# Nanobody mutations against a CYTH domain-containing protein

The target is a CYTH domain-containing protein from the Microgenomates group; the sequence shown may be one domain of it.

Target sequence: MDEVEIRGKVGRKEFNKLQEFFSKKTLFVDEYERLTIDISPGFDPKTRNWDQINKKDDNNQIDLRIKKSGKNEKISVKLGYYASKSRQEFEIELKEGELIDSLRLFEALGFKTGMIYFWKSSLYKYNDFEIKINEYPSGYRDWEIESQNPEYDPDELATELNLHPFTEEEFREYIDWKNNNLHEIYSIDKVKELLKNYV

Starting nanobody, with both chains numbered sequentially from their first residue: QVQLVESGGGLVQAGGSLRLSCAASGFTSNNYLTYWYRQAPGKEREWVAAISSNGDYIEYADSVKGRFTISRDNAKNTVYLQMNSLKPEDTAVYYCYVWSIGSYWGQGTQVTVSA

The predicted pose of the binder on its target:
């Protein structure tokens, strides 16, 4: 089944309206603050992105992330071309406290560079839609709508909600902006510093 | 260990002005939001204003827009709330709140606006 996912920015007032709408009309699934350590190979610290490796259309690309949401810590790996509709996926749940050891293991394997992301997500289900509403400590907010069922078109839902999906160019500009202004450069020491506040 | 210390509260007549300060220390993230909240007796805390650490994002609650101004001095790591044209309904304890990796509250400072 093909997954369709669209994304866009939203202001504070529209964000609050979306939260109210989804809280009343949908199945609330979860709300979490997420710390993501993205150590995918090919990060360029000068440009603060992966554009060089992504342009190569390489089916052997590795998307390697360590994700923390509360006490839930996991390794998430996707293999294949990053723009593919479907990538081979693996997830391993970590025991509490194993996050730093995992980073040391990956650095020994050569995964030494990347970025750290932090945001708050509210996750909802509505029919076969999965909806995320995201809030960042910078004050910016975005949304994601996806479905694997072709009878449920994310663009139709976005139109109903008066949401404006990114164009491809707008999405690339938004990611570049986040990497240069919001996301932090990965190091184990930086992760340790951030985790001190994640009691 | 993030620490937040509010100051600048007091008693003021309606129509007057006050400037609140929130001095912060102990942050490890480059990105965080600082909020002002207030709580009147017998009411829930309500959001008043927010500012990002680099100052690019500023937002106000509708009830204070045009009367209150949030600002920051990064050299002092301090956020200010300039409150003008104060009304008796602005009477509350004002709290500084920081959201980063974690969330942190100050102890609050009392603002009382007399008729």
């Amino acid at each position: 089944m093909d997954e369709v996912e669209i994304r866009g920015k939203v202001g504070r007032k529209e964000f609050n309206k979306l939260q109210e709408f989804f809280s009343k009309k949908t199945l609330f699934v979860d709300e979490y603050e997420r710390l993501t350590i993205d150590i995918s190979p090919g990060f360029d610290p000068k440009t603060r992105n992966w554009d060089q490796i992504n342009k190569k259309d390489d089916n052997n690309q590795i998307d390697l992330r360590i994700k923390k949401s509360g006490k839930n810590e996991k390794i998430s790996v996707k293999l294949g071309y990053y723009a593919s509709k479907s990538r081979q996926e693996f997830e391993i749940e970590l025991k509490e406290g194993e996050l730093i050891d995992s980073l040391r293991l990956f650095e020994a394997l050569g995964f030494k560079t990347g970025m750290i992301y932090f945001w708050k997500s509210s996750l909802y289900k509505y029919n076969d839609f999965e909806i995320k509403i995201n809030e960042y400590p910078s004050g910016y907010r975005d949304w994601e709508i996806e479905s694997q069922n072709p009878e449920y078109d994310p663009d139709e839902l976005a139109t109903e909600l008066n949401l404006h999906p990114f164009t491809e160019e707008e999405f690339r500009e938004y990611i570049d902006w986040k990497n240069n202004n919001l996301h932090e450069i990965y190091s184990i020491d930086k992760v340790k510093e951030l985790l001190k506040n994640y009691v | 260990q993030v620490q937040l210390v509010e100051s600048g509260g007091g008693l003021v007549q309606a129509g007057g002005s006050l400037r609140l300060s929130c001095a912060a220390s102990g942050f490890t993230s480059n990105n965080y939001l600082t909020y002002w909240y207030r709580q009147a007796p017998g009411k829930e805390r309500e959001w008043v204003a927010a500012i990002s650490s680099n100052g690019d994002y500023i937002e106000y609650a509708d009830s204070v827009k045009g009367r209150f101004t949030i600002s920051r001095d990064n050299a002092k790591n301090t956020v200010y709330l300039q409150m003008n044209s104060l009304k008796p309904e602005d009477t509350a304890v004002y709290y500084c709140y920081v959201w980063s990796i974690g969330s942190y509250w100050g102890q609050g400072t009392q603002v009382t606006v007399s008729a």

Outcomes on this page come from predicted interface scores, not measured affinities, and the structures are computed too.

## Y104N

Put simply, Y104N is predicted to make this binder stick to the target much less tightly. The starting design stays as the baseline, the best design so far against which each round is judged.

Tyr104 sits in CDR3, where its side chain hydrogen-bonds to both the backbone and the side chain of the target's Asn197. The variant has no reliable modelled position for Asn104, so its new contacts can't be read. Asparagine can also hydrogen-bond, but it is much smaller and has no aromatic ring. A likely inference is that this position needs bulk, not just a polar group.

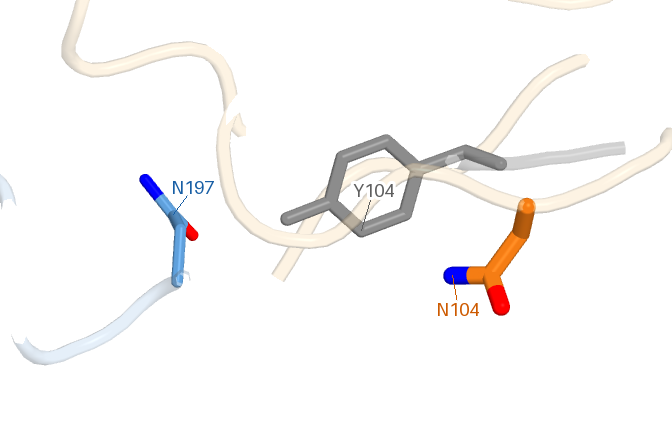
Close-up of Y104N laid onto the starting design's pose, with the old side chain in gray, the new one in orange and the target's Asn197 in blue. These views use one predicted model apiece and draw its polar contacts as dashes; some don't hold up in repeat predictions, and the text doesn't count them.

## N31S

Here's what N31S does to this binder: it lowers the predicted affinity. The baseline is unchanged.

Asn31 is in CDR1. Its side chain hydrogen-bonds to the backbone of the target's Leu182 and also rests against that residue. Where Ser31 would settle is uncertain in the model. Serine is shorter than asparagine but still polar, so it probably offers little to the apolar side chain of Leu182.

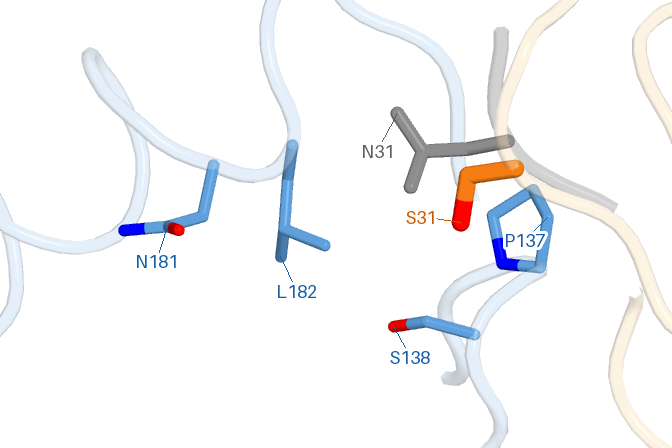
Close-up of N31S, with the target's Pro137, Ser138, Asn181 and Leu182.

## T28N + L33Q

In the presence of T28N + L33Q, predicted binding to the target appears diminished, and the baseline holds.

Both residues belong to CDR1. In the baseline, Thr28 makes a backbone hydrogen bond to the target's Lys190, touches Glu193 and hydrogen-bonds to Asn197. Leu33 pairs backbone to backbone with the target's Pro137 and lies against Pro137, Ser138 and Gly139. Neither new side chain is placed with confidence. Glutamine brings a polar group to a spot where leucine made apolar contact, which may hurt, but the two mutations came together and this round can't separate them.

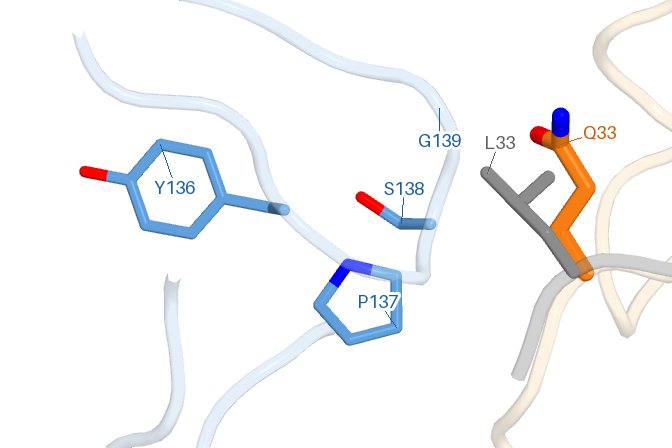
Close-up of L33Q laid onto the earlier design's pose, with the target's Tyr136, Pro137, Ser138 and Gly139.

## T28M + N31L

Swapped into the baseline, the T28M + N31L change is predicted to leave binding to the target about the same. It isn't carried forward.

Met28 has no lasting contact with the target, so all of Thr28's interactions with Lys190, Glu193 and Asn197 disappear. Leu31 keeps its contact with the target's Leu182 and adds Ser138, though the old hydrogen bond goes. Elsewhere, the binder's Ile101 gains contact with the target's Leu35, while Ser29 loses its hydrogen bond to Glu184. The new apolar contacts may roughly offset the lost polar ones, but the share of each mutation is unknown.

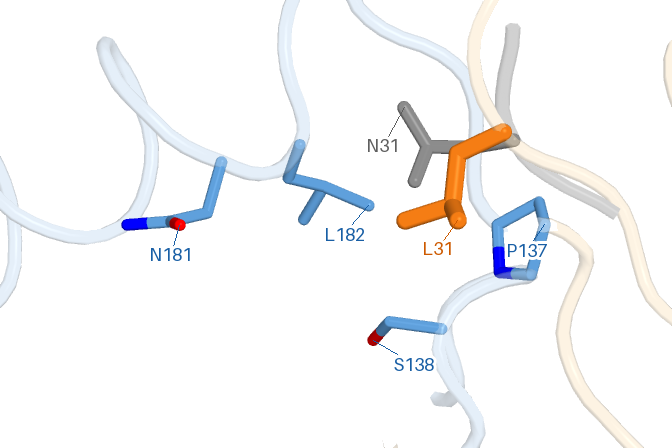
Close-up of N31L, with the target's Pro137, Ser138, Asn181 and Leu182.

## I101N

When I101N is modeled, the complex with the target is predicted to be strongly destabilized. The baseline stays put.

Ile101, in CDR3, nestles against the target's Phe118, Leu194 and Tyr198. The model can't place Asn101 dependably. The surroundings are largely apolar and aromatic, so the likely problem is a polar amide where a greasy side chain used to be.

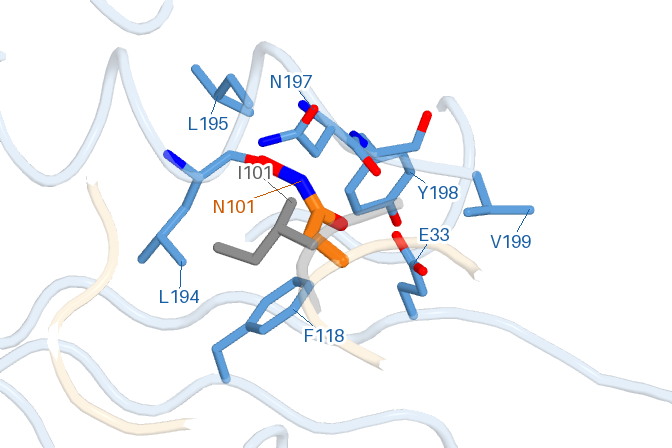
Close-up of I101N, with the target's Glu33, Phe118, Leu194, Leu195, Asn197, Tyr198 and Val199.

## L33I

Put simply, L33I is predicted to make this binder stick to the target more tightly. It becomes part of the new baseline.

Ile33 keeps the backbone-to-backbone hydrogen bond with the target's Pro137 and still rests on that proline, but the contacts with Ser138 and Gly139 drop away. The contact list gets shorter, so it doesn't explain the gain. Isoleucine is as apolar as leucine but branches closer to the backbone, and that shape may suit the site better.

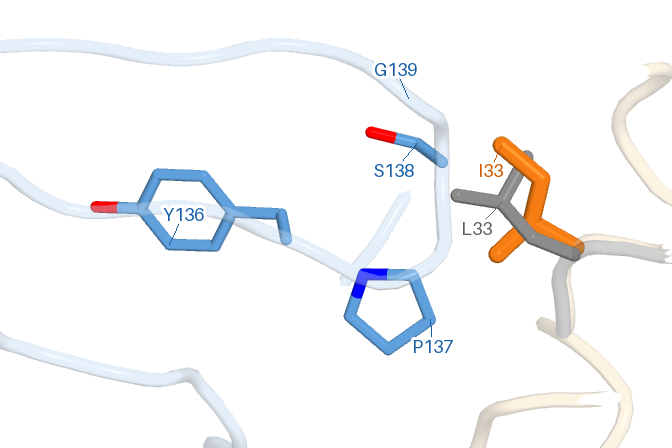
Close-up of L33I, with the target's Tyr136, Pro137, Ser138 and Gly139.

## I101R

Here's what I101R does to this binder: it lowers the predicted affinity. The baseline with Ile33 remains.

Arg101 does find partners. It forms a salt bridge with the target's Glu184, hydrogen-bonds to the backbone of Leu182, and stays against Phe118 and Leu194. It loses Tyr198, however, and the binder's Thr28 gives up its contacts with Lys190, Glu193 and Asn197. The binder's Tyr57 gains contact with the target's Arg12. A reasonable inference is that placing a charge beside apolar residues costs more than the new salt bridge returns.

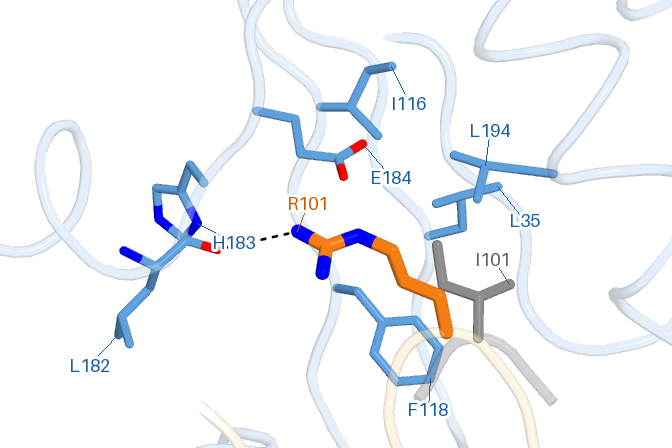
Close-up of I101R, with the target's Leu35, Ile116, Phe118, Leu182, His183, Glu184 and Leu194.

## Y35D

In the presence of Y35D, predicted binding to the target appears severely diminished. The mutation is dropped.

Tyr35 lies in CDR1 but has no lasting contact with the target in the baseline, and the model is unsure where Asp35 goes. Interface contacts therefore don't explain the loss. Replacing a large aromatic side chain with a small, negatively charged one may disturb the binder itself, though nothing here confirms that.

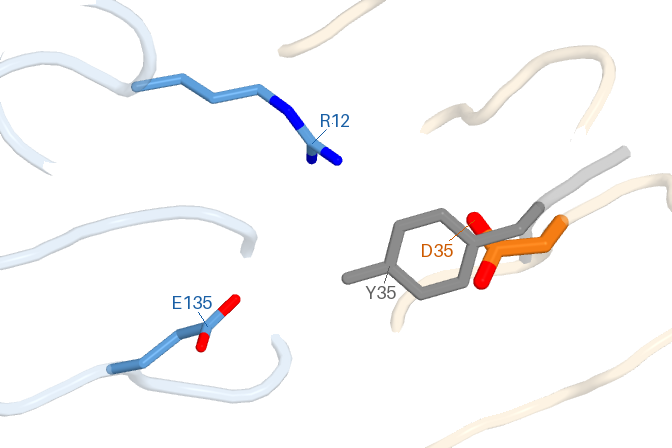
Close-up of Y35D, with the target's Arg12 and Glu135.

## N31A

Swapped into the baseline, the N31A change is predicted to boost binding to the target. The baseline now carries Ile33 and Ala31.

In the Ile33 design, Asn31 made only slight contact with the target's Pro137, Asn181, Leu182 and Glu184; its earlier hydrogen bond was already gone. Ala31 settles against Leu182, and the binder's Ile101 also picks up contact with the target's Leu35. The likely advantage is that a small apolar side chain suits Leu182 better than a polar one that has no firm partner.

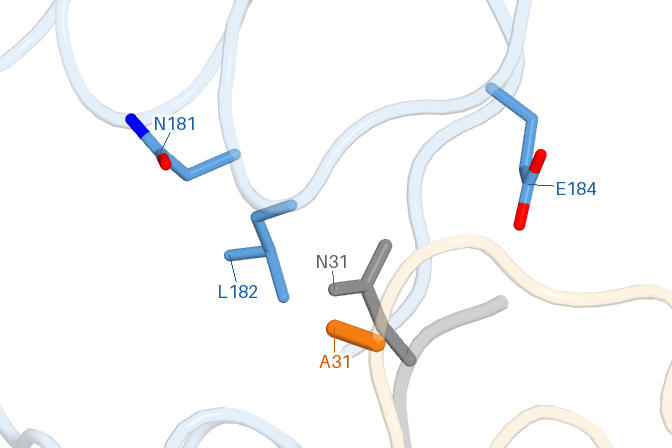
Close-up of N31A, with the target's Asn181, Leu182 and Glu184.

## S100Y

When S100Y is modeled, the complex with the target is predicted to be destabilized, so the baseline is kept.

Ser100, in CDR3, has only light contact with the target's Phe118 and Pro137. Tyr100 rests firmly on Pro137 and hydrogen-bonds to the backbone of Leu182, but the whole pose shifts. The binder's Thr28 trades its contacts with Lys190 and Glu193 for a hydrogen bond to Glu184, and Asn30 loses its backbone hydrogen bond to Glu184. Tyr32 gains contact with Pro137, and Ile33 with Ser138. The much larger side chain probably forces this rearrangement, and the added contacts don't make up for it.

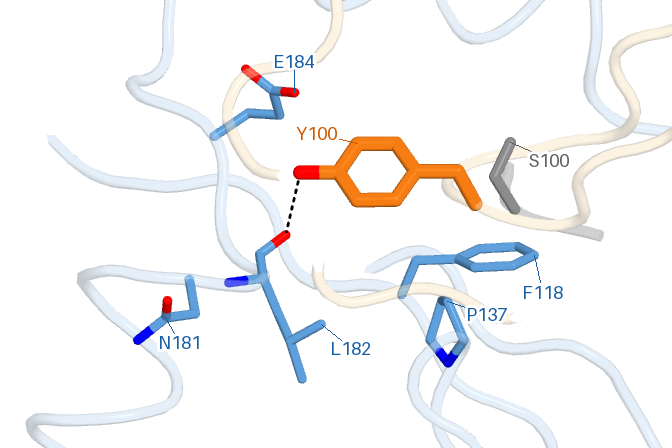
Close-up of S100Y, with the target's Phe118, Pro137, Asn181, Leu182 and Glu184.

## I101F

Put simply, I101F is predicted to make this binder stick to the target far less tightly. Ile101 stays.

In the current baseline, Ile101 touches the target's Leu35, Phe118, Leu194 and Tyr198. Phe101 can't be placed reliably. Phenylalanine is apolar too, so polarity is not the issue; its bulkier ring may simply be too large for the space.

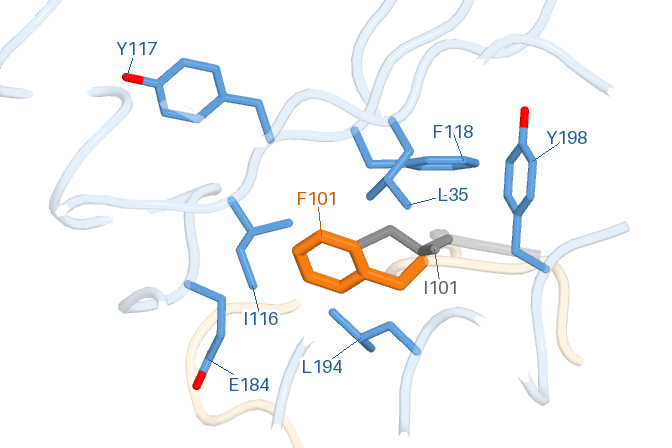
Close-up of I101F, with the target's Leu35, Ile116, Tyr117, Phe118, Glu184, Leu194 and Tyr198.

## S29K

Here's what S29K does to this binder: it lowers the predicted affinity. The baseline doesn't change.

Ser29, in CDR1, only grazes the target's Glu184 and Leu194. Lys29 hydrogen-bonds to the backbone of Asn180 and lies against Asn181, but it also comes close to the target's Arg48. Nearby, the binder's Thr28 swaps its contacts with Lys190 and Glu193 for a hydrogen bond to Glu184, while Asn30 loses its backbone hydrogen bond to Glu184. Ala31 gains Asn181, and Ile33 gains Ser138. Repulsion between the two positive charges is a plausible reason for the loss.

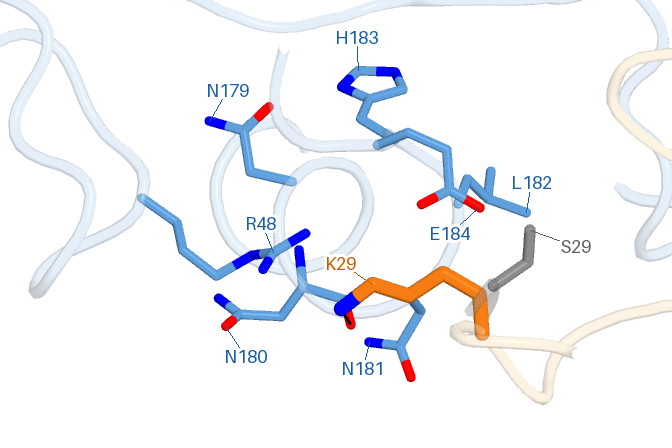
Close-up of S29K, with the old binder laid onto the new pose and the target's Arg48, Asn179, Asn180, Asn181, Leu182, His183 and Glu184.

## I101S

In the presence of I101S, predicted binding to the target appears greatly diminished, and the baseline stands.

Ile101 again starts out against the target's Leu35, Phe118, Leu194 and Tyr198. The model gives no trustworthy position for Ser101. Serine is both smaller and more polar than isoleucine, so it probably can't replace that apolar contact.

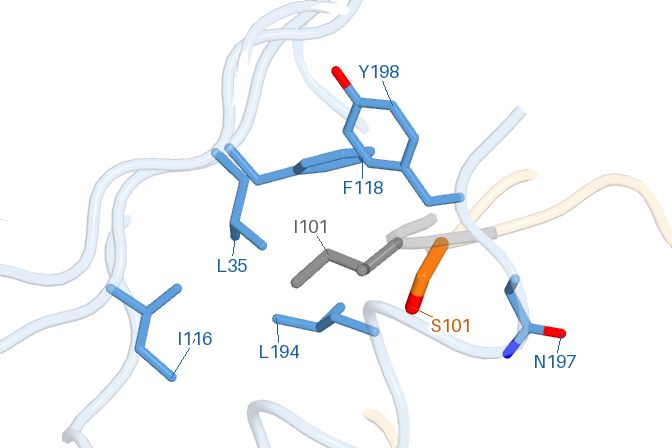
Close-up of I101S, with the target's Leu35, Ile116, Phe118, Leu194, Asn197 and Tyr198.

## S52M

Swapped into the baseline, the S52M change is predicted to boost binding to the target. Met52 joins Ile33 and Ala31 in the baseline.

Ser52, in CDR2, made only faint contact with the target's Ser138. Met52 lies firmly against Ser138 and reaches Trp177 as well. Around it, the binder's Asn54 gains a hydrogen bond to Asn181, Tyr57 gains contact with Ser138, and Ile101 exchanges Leu35 for Asn197. Tyr104 loses its hydrogen bond to the backbone of Asn197 but keeps the one to its side chain. The likely benefit is a longer, apolar side chain that can cover part of the tryptophan.

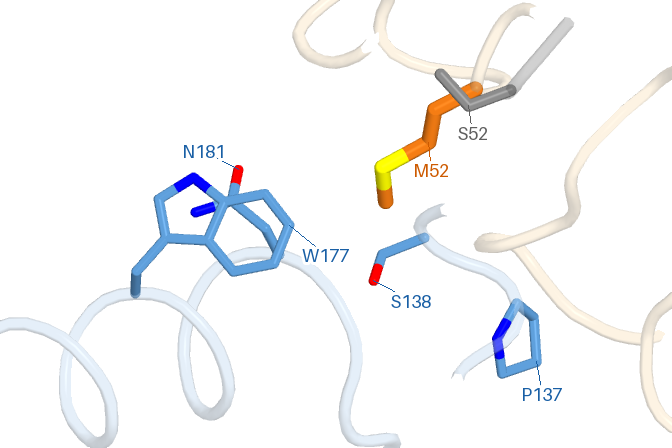
Close-up of S52M, with the target's Pro137, Ser138, Trp177 and Asn181.

## Y104R

When Y104R is modeled, the complex with the target is predicted to be about as stable as before. Tyr104 is retained.

Tyr104's remaining hydrogen bond to the target's Asn197 is lost, and Arg104 has no lasting contact of its own. Meanwhile, the binder's Gly102 forms a backbone-to-backbone hydrogen bond with Asn197, and Ser100 gains contact with Pro137. These gains may compensate for the loss.

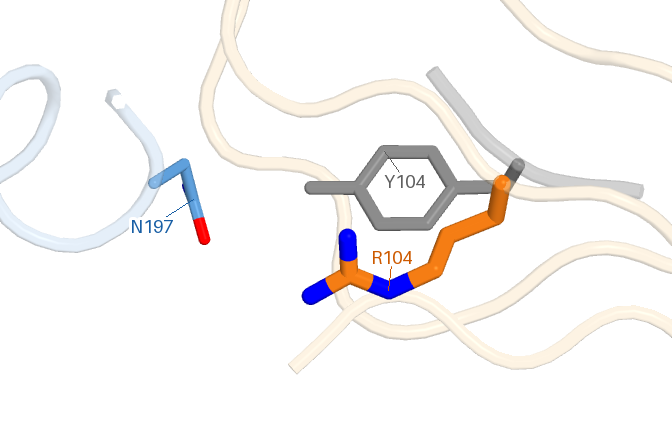
Close-up of Y104R, with the target's Asn197.

## A31Y

Put simply, A31Y is predicted to make this binder stick to the target far less tightly. Ala31 remains in the baseline.

Ala31 sits against the target's Leu182, and the model can't settle on a position for Tyr31. Tyrosine is much larger than alanine, so crowding is the likeliest explanation.

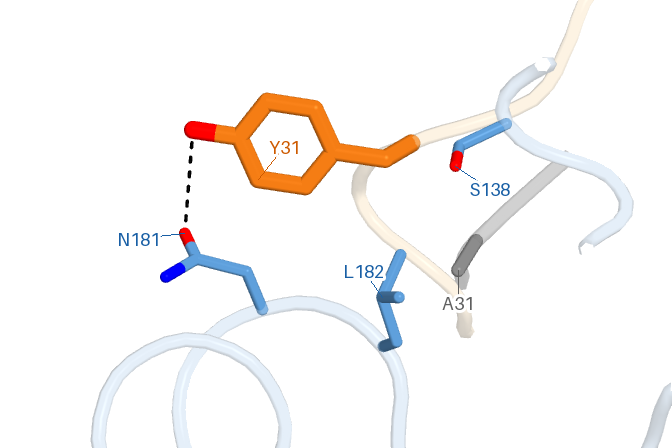
Close-up of A31Y, with the target's Ser138, Asn181 and Leu182.

## Y32H + I101V

Here's what Y32H + I101V does to this binder: it raises the predicted affinity. Both mutations enter the baseline.

His32, in CDR1, has the same slight contact with the target's Pro137 that Tyr32 had. Val101 still rests on Phe118, Leu194 and Tyr198, losing only Asn197. The contacts barely change, so they don't account for the gain. Valine does keep position 101 apolar in a slightly smaller form, but the contribution of each mutation is unresolved.

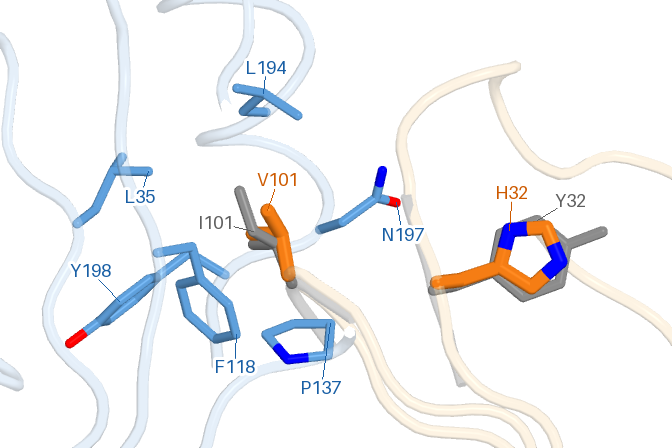
Close-up of I101V and Y32H, with the target's Leu35, Phe118, Pro137, Leu194, Asn197 and Tyr198.

## The final design

The last baseline is the best design overall. It carries N31A, Y32H, L33I, S52M and I101V, and is predicted to bind far better than the starting nanobody.

Final nanobody: QVQLVESGGGLVQAGGSLRLSCAASGFTSNAHITYWYRQAPGKEREWVAAIMSNGDYIEYADSVKGRFTISRDNAKNTVYLQMNSLKPEDTAVYYCYVWSVGSYWGQGTQVTVSA

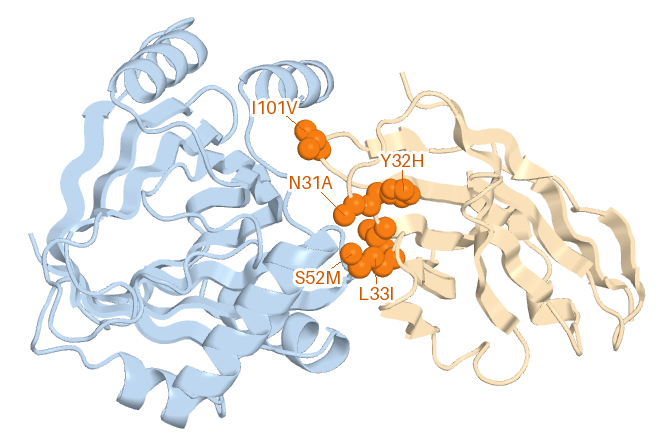
The whole final complex, with the target in pale blue, the binder in pale orange and the side chains that differ from the start as orange spheres.

## What this target wants from a binder

The predictions favor a compact, branched apolar residue at binder position 101, facing the target's Phe118, Leu194 and Tyr198. Isoleucine works, and valine does well alongside Y32H. Asparagine, serine, arginine and phenylalanine all fare worse, so avoid polarity, charge and an oversized ring there.

Position 31, beside the target's Leu182, favors small and apolar. Alanine is the best choice tried, serine is worse and tyrosine much worse. Leucine is neutral, but was tested only with T28M. At position 33, isoleucine beats leucine next to Pro137; glutamine appeared only in a losing pair, so its own effect is uncertain. At position 52, methionine is favored over serine, probably because it reaches the target's Trp177.

Position 104 seems to want size more than a particular hydrogen bond: arginine matches tyrosine, while asparagine is much worse, although the two were tested in different baselines. Serine is the better choice at positions 29 and 100, where lysine and tyrosine each weaken predicted binding. Position 35 is best left as tyrosine rather than aspartate, even though it has no lasting contact with the target.

Several other binder residues anchor the final model but were never varied, so their importance is inferred from contacts alone. Trp99 hydrogen-bonds to the target's Glu33 and covers Phe118, Lys120, Glu135, Tyr136 and Pro137. Glu59 and Asp62 form salt bridges with Arg12 and Lys13, which suggests keeping negative charge there. Tyr57 hydrogen-bonds to Gly139 and Arg141. The safest course the predictions support is to keep these anchors, fit compact apolar side chains around them, and avoid adding bulk or positive charge to the tight spots in CDR1 and CDR3.